Q: The target is the SRCR domain of human SCART1 (scavenger receptor cysteine-rich domain-containing protein SCART1), and the binder is an antibody Fv, with heavy chain HC and light chain LC. Every structure and binding effect discussed here is computed, not measured.
Target sequence: LRLAYRHSTCDGVVLVRHHGAWGYVCNQEWTLAEASVVCRQLGCGPAVGAPKYVPLPGEMAQPWLHNVSCRGNESSLWECSLGSWCQSPCPHAWVVVALCS
Starting binder sequence: VH: QVQLPESGPRLVKPSETLSLTCSVSGESITSGGYLWTWIRQHPGKGLEWIGNIIYIGLPAYSPSLKTRLTISIDTSKNQFYLRLNSATAADTAVYYCARDNPYYYGYPNSQGGLDVWGQGTTVTVSS VL: DIVMTQSPLSLPVTPGEPASISCRSSQSLLNSKGINLLDWYLQKPGQSPQLLIYLASNRASGVPDRFSGSGSGTYFTLKISRVEAEDVGVYYCMQDYYFPPTFGQGTKVEIK

Folding the sequences together gives this model.
């Protein structure tokens, strides 16, 4: 798990690694609960947002996770309900951006 | 007291680049997890979403404009920008900047909607 | 893109009487948490749009309580219980559940 953009470790596109490849997480109704778990796992401050993002043309990563659901008290994203790992397109084309303080 | 004045040339020649600035006053452009948004309104017509940008520099673009459109941000100047290349008469419109306050379920300070708007600036594309 | 269809497109009103505007979306705007991602804006003559109603039914700060929003899923209504002269302008609904965000065509409210 990491946040990728401008070398920031606490703000950026949420990426997960599976079978040696980085991929997006679909932003299908993420709440502050999911964002908080990501920020906590990365050792960042509290979550301030998880805005929807549509990747620009030419970005190479594909989605890995589609239906992530967290309670909010988990210590890592891996303790949440993740669904199946597959590279189908995101519904609505949205991926997760996490903004941690 | 948040205000979003737009500025830039009122007249743009065809094939040139339309460039606008939105200056954010009354708060930091990096606060609150807002989406800093451009909207336009063609003469006698309704509103069209153009795109937005998050303070970290991540833009999103209307699919109909994305090949000509650049939205950027300068947090040290508290400003964000619109650049629309290869302007045509069809780009003649009033351009607004606006602050999008996205709703996050379970976050007590979130709301929804474009809650602050600039006054708008008219851009005419003609020879 | 999600099509937002407003009715009527023109609404002449008499001050003191009620008014109602509808907005239909081509797909449901109700998310899994029971929230409708639909907003209403008013653009008064010569002014910028202003947020009137957010999340289908919540009045924005400073909006009089004669304005109310209702509806769910694909059909939404904005009501003005007693129209005042200052309520003239163009009303827009907007969805921000599907990318890209889209507006309705607008409903022009004017004194007849």
């Amino acid at each position: 798990l990491r946040l990728a953009y401008r070398h920031s470790t606490c703000d950026g596109v949420v990426l997960v690694r599976h079978h040696g490849a980085w991929g997006y997480v679909c932003n299908q109704e993420w709440t502050l609960a999911e964002a908080s778990v990501v920020c906590r796992q990365l050792g960042c401050g509290p979550a301030v947002g998880a805005p929807k993002y549509v990747p620009l043309p030419g970005e190479m990563a594909q989605p890995w996770l589609h239906n992530v659901s967290c309670r909010g008290n988990e210590s890592s994203l891996w303790e949440c309900s993740l669904g199946s790992w597959c590279q189908s397109p995101c519904p609505h084309a949205w991926v997760v951006v996490a903004l941690c303080s | 007291q948040v205000q979003l004045p737009e500025s830039g040339p009122r007249l743009v020649k065809p094939s040139e680049t339309l460039s606008l600035t939105c200056s954010v006053s009354g708060e930091s452009i990096t606060s609150g997890g807002y989406l800093w948004t451009w909207i336009r309104q063609h003469p006698g017509k309704g509103l069209e979403w153009i795109g937005n940008i998050i303070y970290i520099g991540l833009p999103a673009y209307s699919p109909s404009l994305k090949t000509r459109l650049t939205i950027s941000i300068d947090t040290s100047k508290n400003q964000f920008y619109l650049r629309l290349n290869s302007a045509t008469a069809a780009d003649t419109a009033v351009y607004y900047c606006a602050r999008d306050n996205p709703y996050y379920y379970g976050y007590p300070n979130s709301q929804g909607g474009l809650d602050v708007w600039g006054q708008g600036t008219t851009v005419t594309v003609s020879s | 893109d999600i099509v937002m269809t407003q009715s009527p497109l023109s609404l002449p009103v008499t001050p003191g009487e009620p008014a109602s505007i509808s907005c239909r979306s081509s797909q449901s705007l109700l998310n899994s948490k029971g929230i409708n991602l639909l907003d209403w804006y008013l653009q008064k003559p010569g002014q910028s749009p202003q947020l009137l109603i957010y999340l289908a039914s919540n009045r924005a700060s400073g909006v009089p309580d004669r304005f109310s929003g209702s509806g769910s899923g694909t059909y939404f209504t904005l009501k003005i219980s007693r129209v005042e002269a200052e309520d003239v302008g163009v009303y827009y609904c907007m969805q921000d559940y599907y990318f890209p965000p889209t507006f309705g065509q607008g409903t022009k409210v004017e004194i007849k």
Residues are numbered sequentially along each chain, not by an antibody scheme. Step one makes two HC substitutions: phenylalanine in place of Tyr61 in CDR-H2, which packs against target Leu56, and phenylalanine in place of Tyr107 in CDR-H3, which packs against target Leu32. What happens?

A: The pair ranks better than the start and becomes the incumbent. Phe61 keeps Leu56, while Phe107 now reaches Ala47, Val48 and Gly49 as well as Leu32. A likely reason is that a ring without a hydroxyl suits this mostly nonpolar patch, though the two changes are not separated.

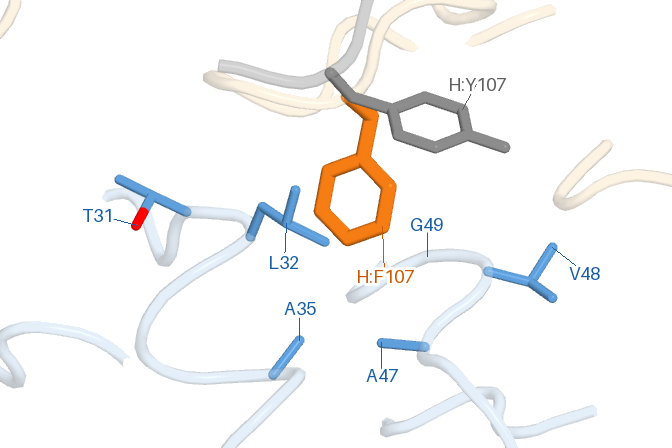
Close-up of phenylalanine in place of HC Tyr107 near target Leu32, Ala47, Val48 and Gly49, with the old side chain gray, the new one orange and the target's residues blue. Each close-up shows one of several predicted models, with close polar atoms joined by dashes; the text counts only contacts that most of the models share.

Q: The next step makes four substitutions. In CDR-H2, threonine in place of HC Ile56, which packs on target Asp11, and tryptophan in place of HC Gly57, whose backbone hydrogen-bonds to target Tyr5. In CDR-H3, serine in place of HC Tyr105, which touches Thr31 and pairs backbone to backbone with Leu32. In CDR-L3, asparagine in place of LC Tyr98, which lies against His92.

A: This set ranks far worse, so the incumbent stays. The model no longer places the binder with confidence, so there are no new contacts to read. Bulk at Gly57 and the loss of two aromatic rings are plausible causes, but nothing here tells them apart.

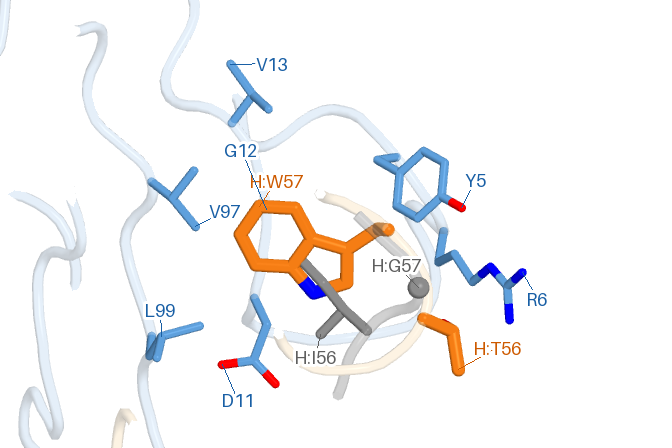
Close-up of tryptophan in place of HC Gly57 and threonine in place of HC Ile56, laid onto the earlier design's pose, near target Tyr5, Asp11, Val97 and Leu99.

Q: Now tyrosine in place of HC Phe107, which covers target Leu32, Ala47, Val48 and Gly49, together with tyrosine in place of LC Phe99 in CDR-L3, which packs on Val54.

A: The complex is predicted to be strongly destabilized, and neither substitution is kept. Tyr107 holds only Leu32. LC Tyr99 actually gains Trp94 beside Val54, so the visible loss is on the heavy chain, where Tyr104 also leaves Pro51 and Tyr105 leaves Thr31. The hydroxyl at 107 may fit poorly among nonpolar neighbors.

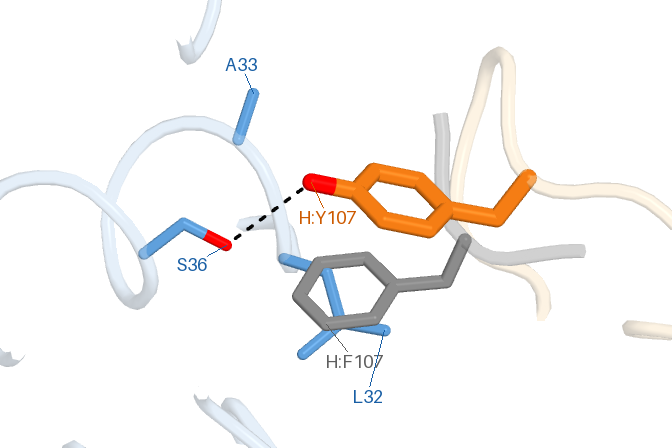
Close-up of tyrosine in place of HC Phe107, with the old binder laid onto the new pose, near target Leu32, Ala33 and Ser36.

Q: What if tyrosine in place of HC Phe107 comes instead with serine in place of HC Gly112, a CDR-H3 residue with no steady contact to the target?

A: That ranks worse than the incumbent, which remains, though the drop is smaller than in the previous step. Tyr107 again keeps Leu32 alone, and Ser112 still touches nothing steadily. The reading that position 107 prefers a nonpolar side chain gains support, but no trial tests it alone.

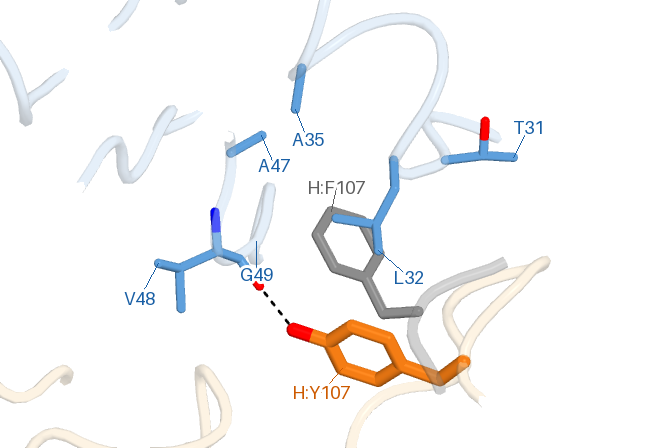
Close-up of tyrosine in place of HC Phe107 near target Leu32, Ala47, Val48 and Gly49.

Q: The following step puts glutamate in place of HC Leu58, a CDR-H2 residue packed among target Tyr5, Val13, Tyr53 and Val97, and phenylalanine in place of HC Tyr104, a CDR-H3 residue lying on Gly49, Ala50 and Pro51.

A: It ranks far worse and is dropped, with no reliable placement of the binder. The likelier culprit is glutamate, since a negative charge is costly to bury among nonpolar and aromatic side chains. What phenylalanine does at 104 stays unknown.

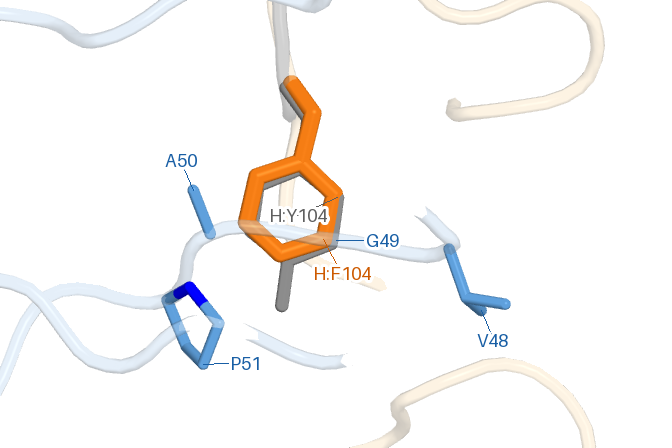
Close-up of phenylalanine in place of HC Tyr104, laid onto the earlier design's pose, near target Val48, Gly49, Ala50 and Pro51.

Q: Then aspartate in place of that same HC Tyr104, with phenylalanine in place of LC Tyr97. The LC tyrosine, in CDR-L3, hydrogen-bonds to target Glu29 and packs on His92 and Trp94.

A: Predicted binding falls sharply, the pose is again unreliable, and the incumbent stands. Aspartate is small and charged, so it cannot replace the broad contact of a tyrosine ring. Phenylalanine keeps the ring at LC 97 but cannot make the side-chain hydrogen bond. Either change could contribute.

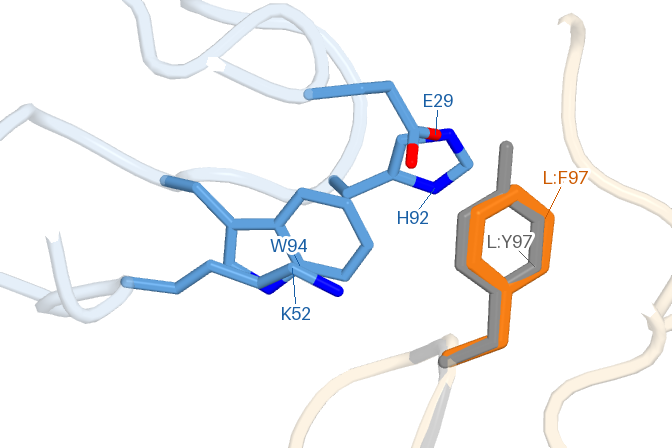
Close-up of phenylalanine in place of LC Tyr97, laid onto the earlier design's pose, near target Glu29, Lys52, His92 and Trp94.

Q: Next, serine in place of HC Pro102, a CDR-H3 residue without steady target contact, and a second try of tyrosine in place of LC Phe99, which packs on Val54.

A: This design ranks better, and both substitutions are carried forward. LC Tyr99 packs on Val54, Ala93 and Trp94, and its backbone pairs with that of His92. Nearby, LC Lys33 now forms a salt bridge with Glu34. Tyrosine at LC 99 also appears in a set that ranks far worse, so its companions evidently matter, and the contacts do not show what Ser102 adds.

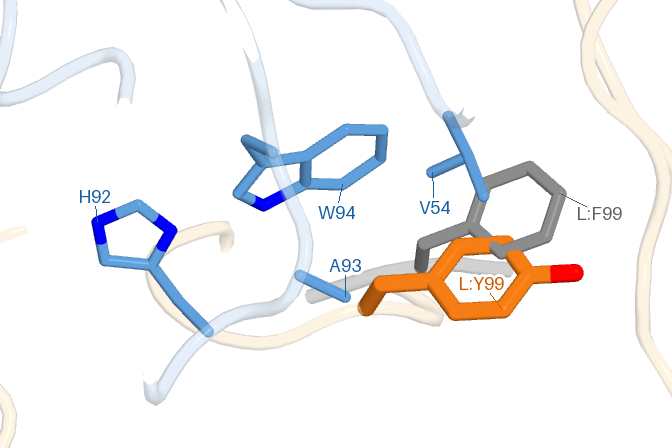
Close-up of tyrosine in place of LC Phe99 near target Val54, His92, Ala93 and Trp94.

Q: Four substitutions follow. In CDR-H2, isoleucine in place of HC Leu58, which packs on target Tyr53 and Val97, and tyrosine in place of HC Pro59, which only grazes Tyr53. On the light chain, glutamate in place of Leu37 in CDR-L1, which lies against Glu29, and phenylalanine in place of Pro101 in CDR-L3, which packs on Trp94.

A: The set is predicted to destabilize the complex badly, so none of it is kept, and the binder's placement is lost. One plain problem is glutamate at LC 37, which would bring a second negative charge close to target Glu29. The other three remain unjudged.

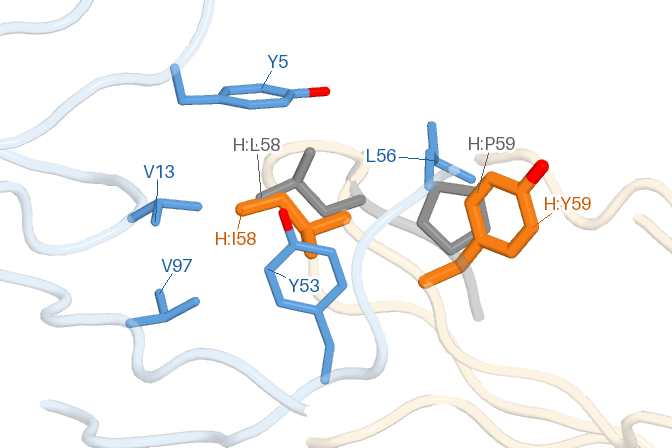
Close-up of isoleucine in place of HC Leu58 and tyrosine in place of HC Pro59 near target Tyr5, Tyr53, Leu56 and Val97.

Q: The next step stays on the heavy chain. In CDR-H2, phenylalanine in place of Pro59, still a marginal neighbor of target Tyr53, and tyrosine in place of Phe61, which has only a weak touch on Leu56. In CDR-H3, asparagine in place of Tyr103, which packs on Lys52, and isoleucine in place of Phe107, which packs on Leu32.

A: It ranks better, and all four become part of the incumbent. Phe59 takes over the packing on Leu56, while Tyr61, back to its starting identity, has no steady contact. Asn103 sits on Ala50 and Pro51, and Ile107 keeps Leu32. A larger nonpolar side chain at 59 probably helps cover Leu56, but the gain belongs to the group.

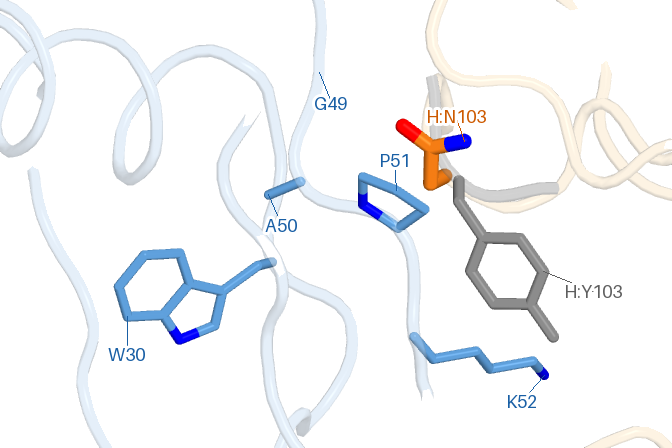
Close-up of asparagine in place of HC Tyr103 near target Ala50, Pro51 and Lys52.

Q: Now glutamate in place of HC Gly57, which is at the fringe of target Tyr5, and phenylalanine in place of LC Leu37, which packs on Glu29.

A: The pair ranks far worse, and the incumbent is unchanged. Glu57 makes only marginal contact with Tyr5 and Arg6. LC Phe37 gives up Glu29 for a faint touch on Gln28, and LC Ser32 loses its hydrogen bond to Gln28. The bulkier ring may disturb CDR-L1, though these contacts hardly account for so large a fall.

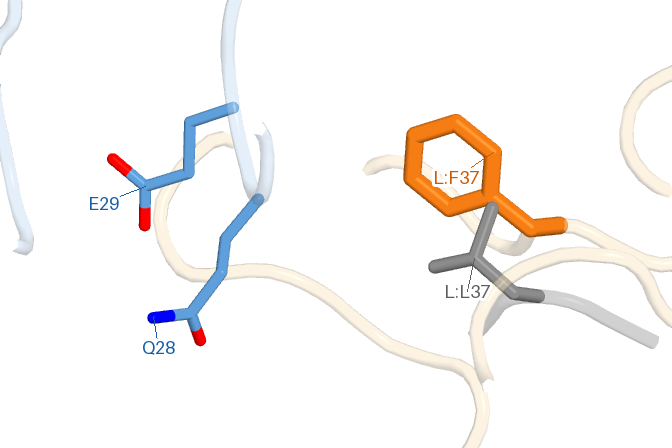
Close-up of phenylalanine in place of LC Leu37 near target Gln28 and Glu29.

Q: What about valine in place of HC Phe59, which packs on target Leu56, with leucine in place of LC Lys33? That CDR-L1 lysine hydrogen-bonds to the backbone of Glu29, forms a salt bridge with Glu34 and packs on Ser69.

A: Predicted binding drops a long way, no dependable pose remains, and both are discarded. Leucine has no charge with which to answer Glu34, which is a likely part of the loss. Valine is also smaller than phenylalanine over Leu56, and the two effects are not separated.

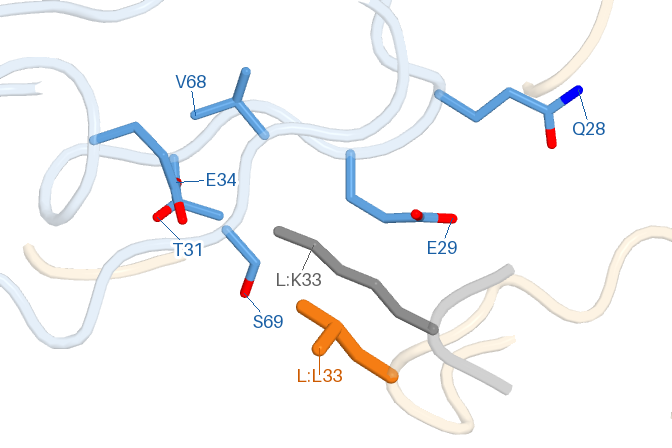
Close-up of leucine in place of LC Lys33 near target Glu29, Glu34 and Ser69.

Q: Two neighbors in CDR-L3 change next: phenylalanine in place of LC Tyr98, which packs on target Pro91 and His92, and methionine in place of LC Tyr99, which packs on Val54, Ala93 and Trp94 and pairs by backbone with His92.

A: Far worse again, with the binder no longer placed confidently, so the incumbent holds. Methionine gives up the aromatic ring that lies against Trp94, which may matter most, but the change at LC 98 cannot be excluded.

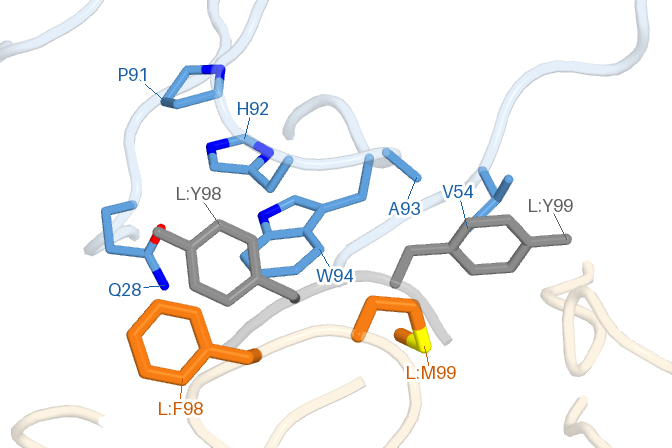
Close-up of methionine in place of LC Tyr99 and phenylalanine in place of LC Tyr98 near target Val54, Pro91, His92 and Trp94.

Q: The next pair is proline in place of HC Gly33 in CDR-H1, which is only loosely near target Val48, Pro51 and Leu99, and threonine in place of HC Tyr105, a slight neighbor of Thr31.

A: The complex is predicted to be much less stable, its pose is uncertain, and neither substitution survives. Since both old residues touch the target so little, lost contacts explain poorly what happens. Proline's rigid backbone may upset the loop where glycine was flexible.

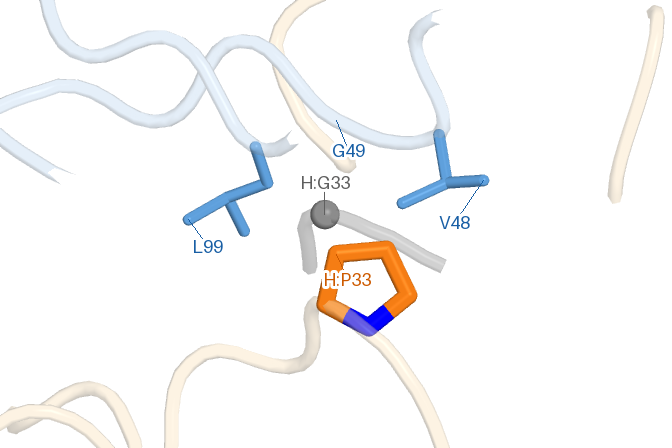
Close-up of proline in place of HC Gly33 near target Val48, Gly49 and Leu99.

Q: Four more: methionine in place of HC Ile54 in CDR-H2, which packs on target Pro51, Val97 and Leu99; glycine in place of HC Ser102, marginal to Lys52; aspartate in place of HC Tyr104, which packs on Leu32 and hydrogen-bonds to the backbone of Val48; and phenylalanine in place of LC Tyr98, on Pro91 and His92.

A: This ranks far worse, and the incumbent stays. Met54 swaps Leu99 for Tyr53, Gly102 has no steady contact, and LC Phe98 keeps both its partners. Asp104 is left with a faint touch on Thr31 and Leu32, without the bond to Val48. Losing that large aromatic side chain is the clearest deficit, though not a proven sole cause.

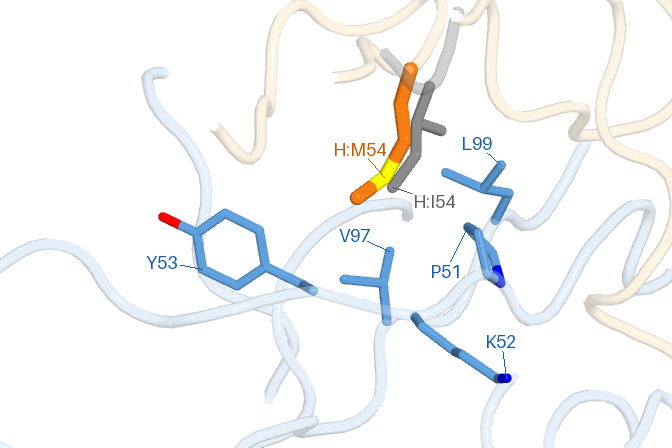
Close-up of methionine in place of HC Ile54 near target Pro51, Tyr53, Val97 and Leu99.

Q: Then phenylalanine in place of HC Ile56, which packs on target Tyr5, Asp11 and Leu99 while its backbone hydrogen-bonds to Tyr5, and tyrosine in place of HC Asn103, which rests on Ala50 and Pro51.

A: A large predicted loss, and both are rejected. Phe56 shifts to His7, Asp11 and Leu99 and drops the backbone bond to Tyr5. Tyr103 even adds Gly49 to its contacts. Elsewhere, Ile54 leaves Leu99 and LC Asn31 loses its hydrogen bond to Glu29. The bigger ring at 56 may push its surroundings out of place.

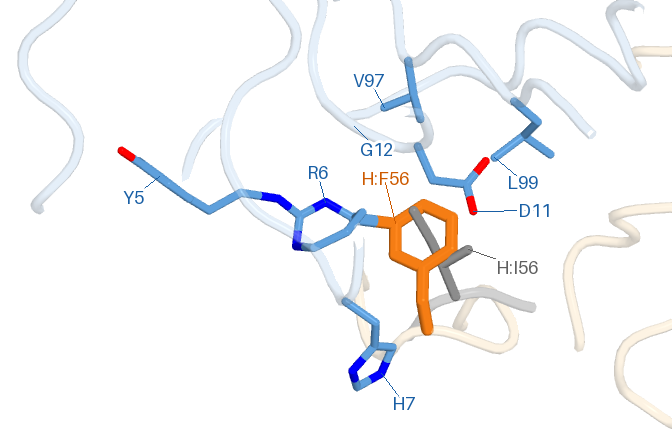
Close-up of phenylalanine in place of HC Ile56 near target Tyr5, His7, Asp11 and Leu99.

Q: The next set has arginine in place of HC Gly33, near target Val48, Pro51 and Leu99; aspartate in place of HC Tyr105, beside Thr31; serine in place of LC Asn31, which hydrogen-bonds to Glu29; and arginine in place of LC Tyr97, which packs on His92 and hydrogen-bonds through its backbone to Trp94.

A: It ranks far worse, without a trustworthy pose, and nothing is carried forward. Arginine is large and charged where HC 33 had no side chain and faces mostly nonpolar residues, which is a reasonable suspect. The other three cannot be cleared or blamed.

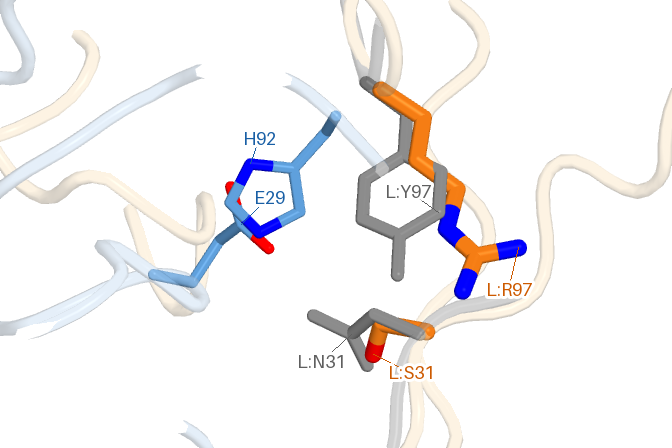
Close-up of arginine in place of LC Tyr97 and serine in place of LC Asn31, laid onto the earlier design's pose, near target Glu29 and His92.

Q: Which design stands at the end, and how does it differ from the start?

A: The best is the incumbent set by the step that brought in Phe59, Asn103 and Ile107, and it ranks far better than the start. It carries HC Phe59, Ser102, Asn103 and Ile107, plus LC Tyr99.
Final binder sequence: VH: QVQLPESGPRLVKPSETLSLTCSVSGESITSGGYLWTWIRQHPGKGLEWIGNIIYIGLFAYSPSLKTRLTISIDTSKNQFYLRLNSATAADTAVYYCARDNSNYYGIPNSQGGLDVWGQGTTVTVSS VL: DIVMTQSPLSLPVTPGEPASISCRSSQSLLNSKGINLLDWYLQKPGQSPQLLIYLASNRASGVPDRFSGSGSGTYFTLKISRVEAEDVGVYYCMQDYYYPPTFGQGTKVEIK

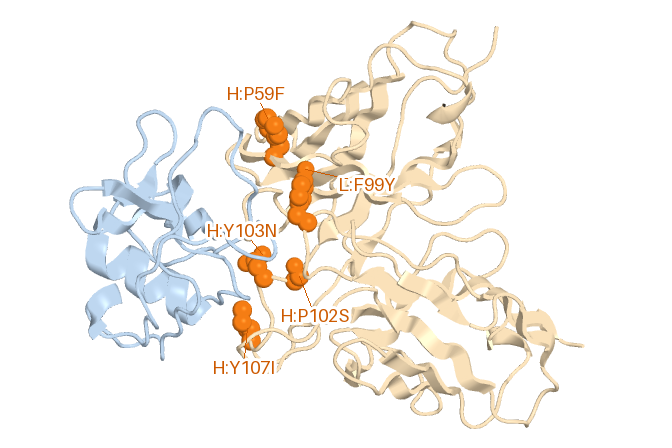
The whole final complex, with the target pale blue, the binder pale orange and the side chains that differ from the start shown as orange spheres.

Q: So what does this target want from a binder?

A: The predictions favor a nonpolar heavy-chain surface beside a light chain that mixes aromatic and polar contacts. In CDR-H2, Ile54, Ile56 and Leu58 cover target Tyr5, Pro51, Tyr53, Val97 and Leu99, and Phe59 covers Leu56. Every set that alters the first three ranks far worse, even with similar nonpolar residues, so shape probably counts as well as polarity. In CDR-H3, position 107 seems to want a nonpolar side chain against Leu32: phenylalanine and isoleucine both appear in improved designs, tyrosine in two weaker ones. Tyr104 looks worth keeping, as sets with phenylalanine or aspartate there all fall.

On the light chain, Lys33 suits the acidic Glu34, and Asn31 offers a polar partner to Glu29. Tyr97, Tyr98 and Tyr99 provide aromatic contact around His92 and Trp94.

The predictions advise against acids in the nonpolar patch or near Glu29, and against side chains bulkier than glycine at HC 33 and 57. Most of these lessons come from substitutions made together, so they are leads to test one at a time, not settled rules.